User: How does this 69-residue minibinder sit on its target, a bacterial DsrE family protein?

Target: MKKVAIFVHAGENELGRAVHGLLYAQEIHEAGGEVKLIFDGQGTLWIPRFEDPSHPMNPLYKKVKDLGVIEACEYCAGAFGAKEDIQKASIASVNEYEGHASIAKLISEDYQIITL

Starting design: GPGENAPRAEQSAMMDQIMDLVEEFMETKDPAILERAKAILAKMNPNTLEYKASKMVVDWLEEKVREQQ

Reply: All structures and outcomes here come from comparing computed models, not from measurement. The binder uses its first and third helices. On helix 1, Met15 and Met19 cover a largely nonpolar target surface formed by Leu15, Gly16, Val19, His20 and Leu23. Binder Ser12 hydrogen-bonds to target His20, and binder Arg8 forms a salt bridge with target Glu27. On helix 3, Leu49 and Ala53 meet target Leu23, while Met56, Val57 and Trp60 gather around the target's Pro56 to Leu60 stretch.

User: Binder Met19 lies against target Leu15, Gly16 and Val19. How does M19I rate as a modification?

Reply: Very harmful, by prediction. Ile19 reaches the same residues, but contacts shift around it: binder Asp16 gains a hydrogen bond to target His20, for example, while binder Met15 leaves target Gly16 and binder Met56 leaves target Met57. Isoleucine branches next to the backbone and probably fits this surface less easily than flexible methionine.

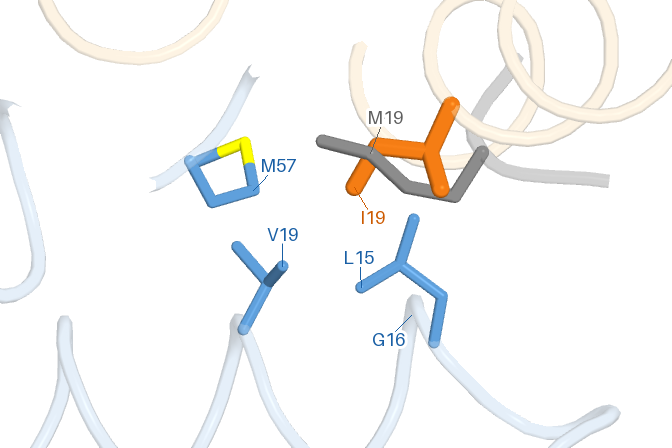
M19I with target Leu15, Gly16, Val19 and Met57, the old side chain in gray, the new in orange and target residues in blue. In every panel, a dashed line is a polar contact in that particular model; the text goes by what most predictions agree on, which may be fewer bonds.

User: At that same site, is M19R enhancing, neutral or detrimental for affinity?

Reply: Strongly detrimental, the prediction says. The variant has no reliable placement on the target, so its contacts cannot be read. Burying a charge against nonpolar residues is likely costly.

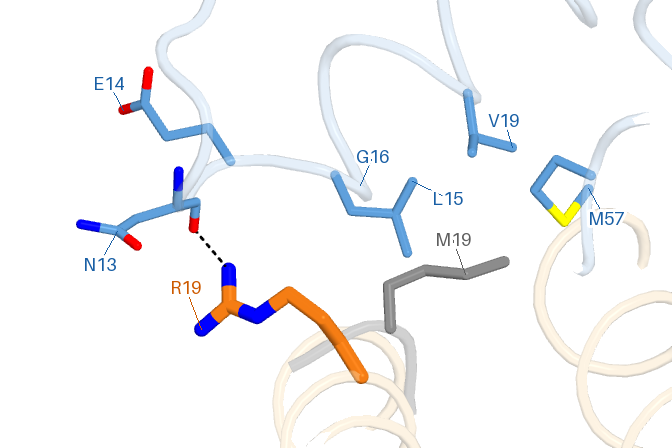
M19R with target Asn13, Glu14, Leu15, Gly16, Val19 and Met57.

User: Binder Ser12 touches and hydrogen-bonds to target His20. Where does S12Y belong: stronger binder, weaker binder or no change?

Reply: Weaker binder, as modelled. Tyr12 still rests on target His20, but the hydrogen bond is gone. Its hydroxyl probably sits too far out to stand in for serine's.

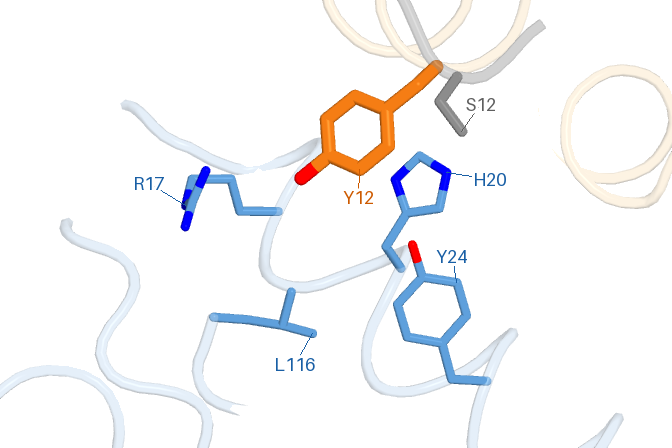
S12Y with target Arg17, His20, Tyr24 and Leu116.

User: Glu50, on binder helix 3, only grazes target His20 and Leu23. What does E50S do to affinity?

Reply: It reduces predicted affinity. Ser50 keeps just a faint touch on target Leu23. Contacts this marginal do not explain the drop.

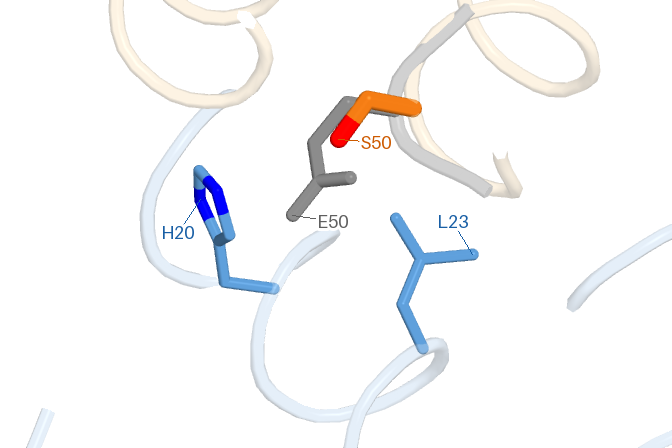
E50S with target His20 and Leu23.

User: S12L also replaces the binder serine bonded to target His20. Is binding stronger or weaker?

Reply: Much weaker, by prediction. Leu12 lies against the histidine but has no side-chain group that can hydrogen-bond. Together with the tyrosine variant, this suggests a preference for something small and polar.

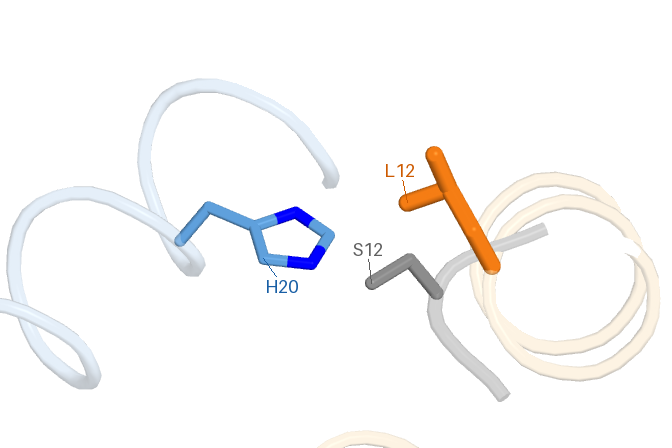
S12L with target His20.

User: Met26, on binder helix 1, rests on target Pro56. Rate M26E.

Reply: Beneficial, by prediction, and this variant becomes the working design. Glu26 has no lasting target contact, but binder Val22 now meets target Leu15 and Pro56. Meanwhile, binder Met15, Glu23 and Leu49 lose touch with target Gly16, Leu15 and Glu27, respectively. Glutamate may favor the solvent and let the helix settle differently.

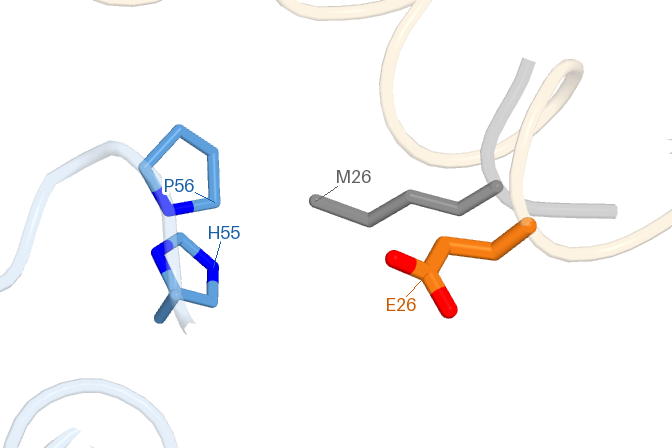
M26E with target His55 and Pro56.

User: Binder Ala6 is in a loop with no stable target contact, Met19 now touches target Met57 along with its earlier partners, and Glu50 grazes target Leu23. Classify A6S, M19R and E50W together.

Reply: Strongly detrimental to predicted affinity, with no dependable binding arrangement. M19R is a plausible cause, since it does similar damage alone, but the other replacements cannot be judged separately.

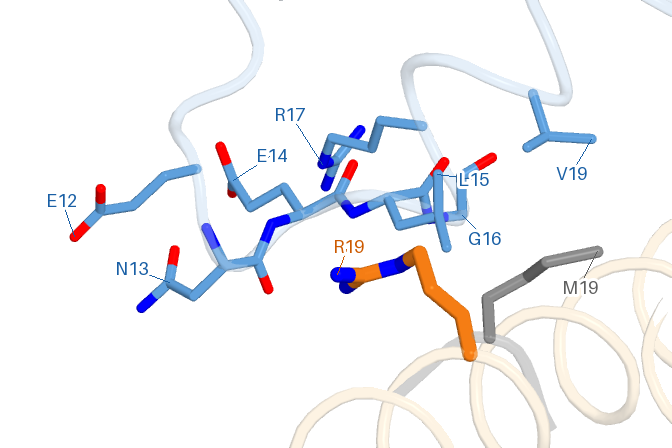
M19R, with the variant laid onto the earlier design's pose, beside target residues Glu12 through Arg17 and Val19.

User: Another variant combines N5D, M19V and E23L. In the binder, loop residue Asn5 has no regular target partner, Met19 covers the patch around target Val19, and Glu23 on helix 1 meets target Asn13. Stronger binder, weaker binder or no change?

Reply: Weaker binder, as computed. Asp5 stays free, binder Val19 touches target Leu15, Gly16 and Val19 but misses Met57, and binder Leu23 keeps target Asn13. Binder Ala53 gains contact with target Leu23, while binder Ser12 loses its hydrogen bond. Valine's shorter reach may matter, though no replacement is isolated here.

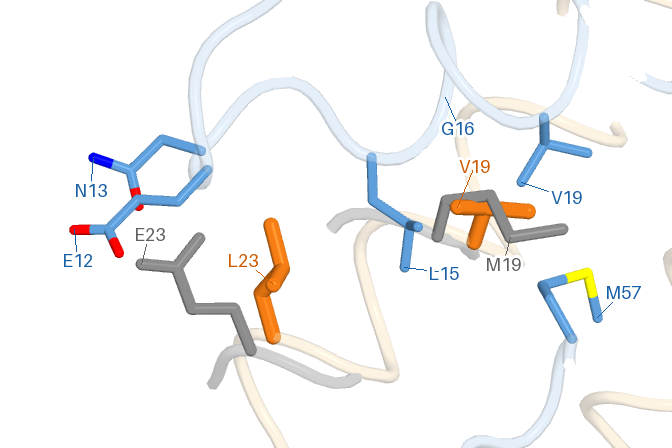
M19V and E23L with target Glu12, Asn13, Leu15, Gly16, Val19 and Met57.

User: What does A6V, at the binder's loop alanine with no settled target contact, do to affinity?

Reply: It leaves predicted affinity about where it is. Val6 finds no steady partner either, so its extra nonpolar surface probably goes unused.

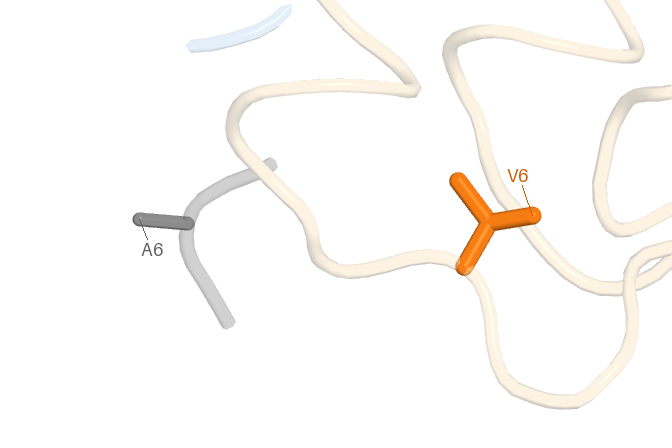
A6V, with the old binder laid onto the new pose and no target residue close enough to draw.

User: Tyr51, on binder helix 3, also lacks a consistent target contact. Is Y51W stronger or weaker?

Reply: Neither; modelled binding is about equal. Trp51 does not engage the target, which may be why the larger ring is tolerated. The working design still carries only M26E.

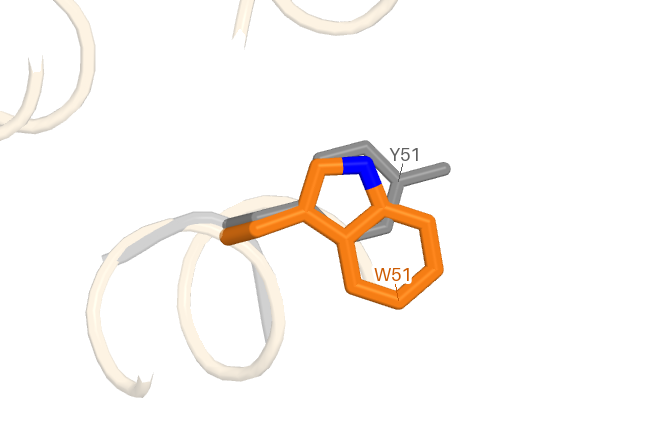
Y51W, with no target residue close enough to draw.

User: How does M19F rate, replacing the binder methionine against target Leu15, Gly16, Val19 and Met57?

Reply: It is expected to be very harmful, and no trustworthy pose emerges. Being hydrophobic is apparently not enough: a rigid ring may be unable to follow a surface that a slender, bendable chain can.

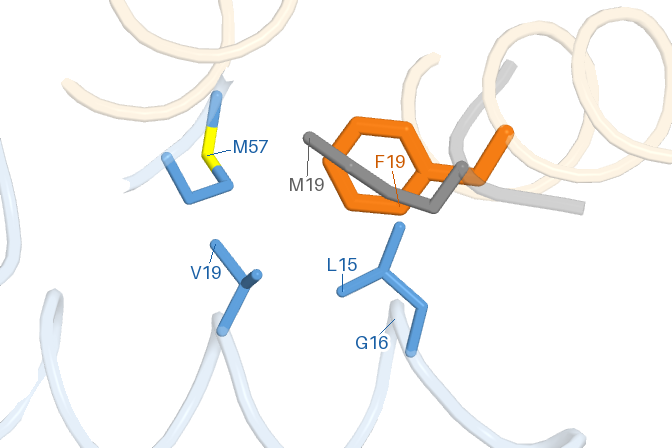
M19F with target Leu15, Gly16, Val19 and Met57.

User: Met56, on binder helix 3, nestles against target Met57, Pro59 and Leu60. Is M56V enhancing, neutral or detrimental?

Reply: Strongly detrimental to computed affinity. Val56 retains target Met57 but loses Pro59 and Leu60. It seems too short to span this nonpolar patch.

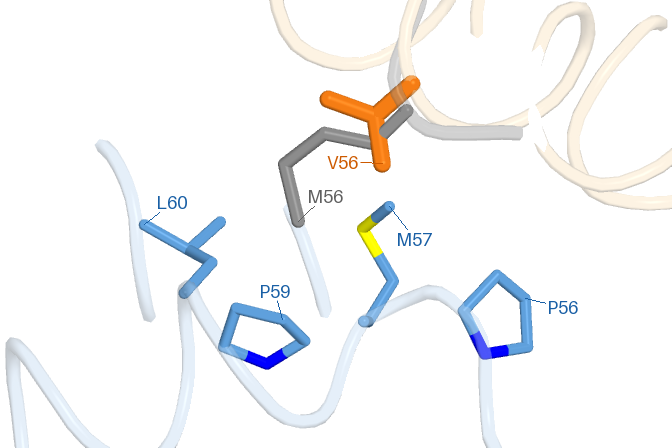
M56V with target Pro56, Met57, Pro59 and Leu60.

User: Binder Asn5 has no fixed partner, Ser12 bonds to target His20, and Trp60 rests on target Pro56 while hydrogen-bonding to the backbone of target Ser54. Which bin takes the combination of N5K, S12N and W60I?

Reply: Weaker binder, by a large predicted margin. Its position on the target is uncertain. Isoleucine lacks tryptophan's broad ring and hydrogen-bond donor, and asparagine is bulkier than serine. Either could contribute, but the combination does not assign the blame.

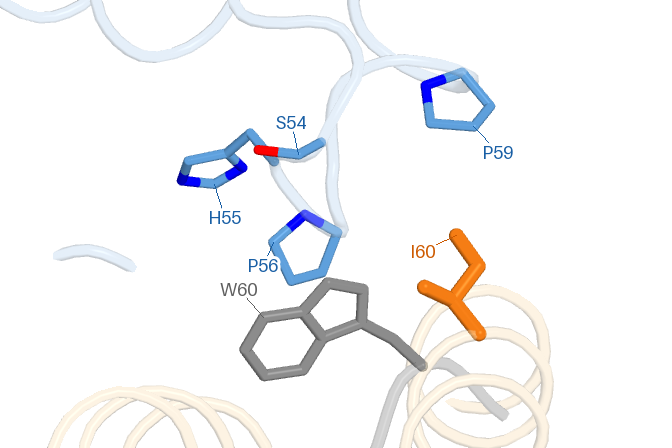
W60I with target Ser54, His55, Pro56 and Pro59.

User: Binder Glu23 leans on target Asn13. What does E23T do to affinity?

Reply: It leaves modelled affinity essentially alone, and the replacement is not kept. Thr23 only brushes target Glu12 and Asn13, suggesting that glutamate's contact contributes little.

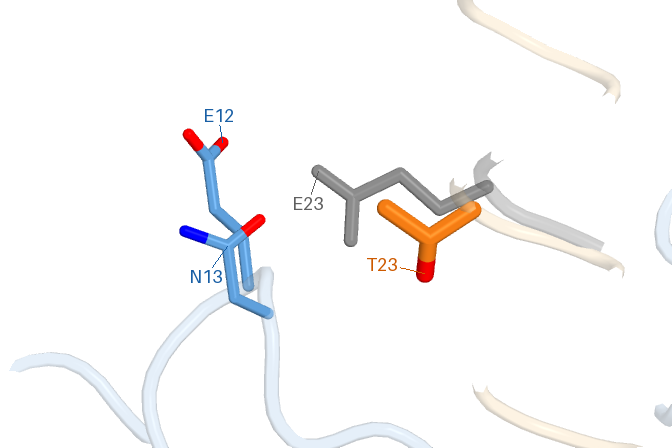
E23T with target Glu12 and Asn13.

User: Take E23L, Y51W and K52D together. Binder Glu23 meets target Asn13, while Tyr51 and Lys52 on helix 3 have no sustained target contact. Stronger or weaker?

Reply: Stronger, by prediction, and all three enter the working design. Binder Leu23 touches target Leu15 as well as Asn13, while Trp51 and Asp52 remain unengaged. Binder Leu49 gains target Gln26, binder Ser12 loses its hydrogen bond to target His20, and binder Met56 loses target Pro59. Leucine against leucine is a plausible benefit, and Y51W alone is about neutral, but nothing separates E23L from K52D.

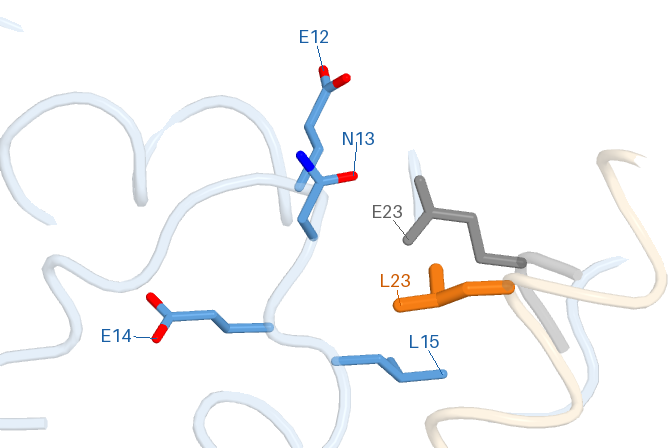
E23L with target Glu12, Asn13, Glu14 and Leu15.

User: Binder Val22 sits against target Leu15 and Pro56, binder Met56 meets target Met57 and Leu60, and binder Val57 skims target Pro56 and Met57. Rate V22F, M56E and V57A together.

Reply: Harmful, by prediction. Phe22 keeps valine's partners, while Glu56 and Ala57 only graze target Pro56 and Met57. Putting a charge in place of methionine's nonpolar contact is a likely cost, in keeping with M56V, though the other replacements may share in the result.

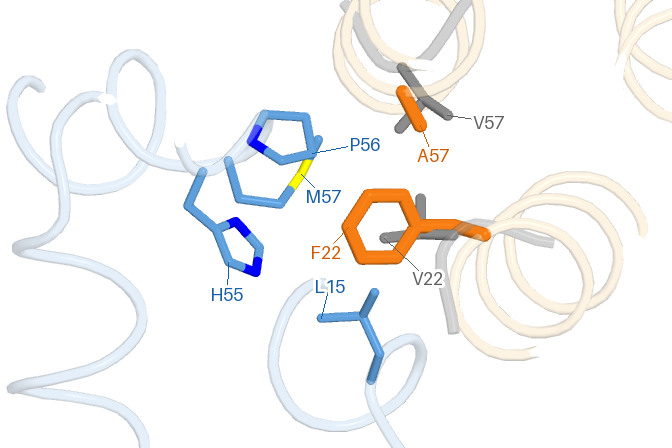
V22F and V57A with target Leu15, His55, Pro56 and Met57.

User: Which design ranks highest overall?

Reply: The one carrying E23L, M26E, Y51W and K52D. Its predicted binding is far better than the starting design's, and its interface is modelled with confidence.

Final design: GPGENAPRAEQSAMMDQIMDLVLEFEETKDPAILERAKAILAKMNPNTLEWDASKMVVDWLEEKVREQQ

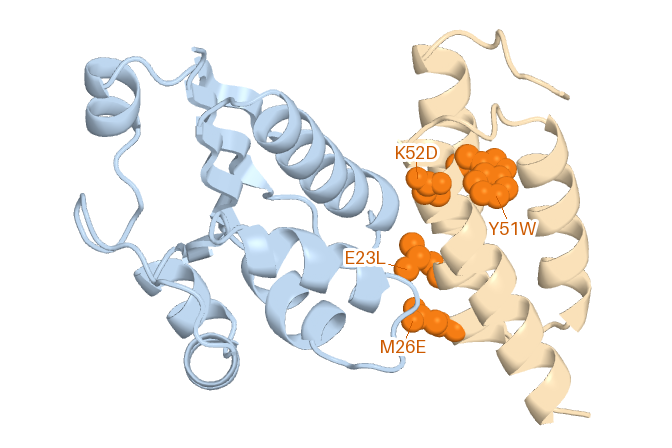
The whole final complex, with the target pale blue, the binder pale orange and the side chains that differ from the start as orange spheres.

User: What does this target want from a binder?

Reply: The predictions favor long, flexible, nonpolar side chains at the center: binder Met19 against target Leu15, Gly16, Val19 and Met57, and binder Met56 against target Met57 and Leu60. Around them, binder Met15 and Leu49 cover target Leu23, binder Val22 and Leu23 meet target Leu15, and binder Trp60 lies on target Pro56 while bonding to the target's Ser54 backbone. Polar links join binder Arg8 to target Glu27 and binder Asp16 to target His20. These surrounding roles rest on modelled contacts rather than isolated replacements.

The predictions also favor glutamate over methionine at binder position 26, glutamate over serine at 50, and a small serine at 12, even though its hydrogen bond is absent from the final design. They disfavor branched, aromatic or charged replacements at 19, bulky ones at 12, and a short or probably a charged one at 56.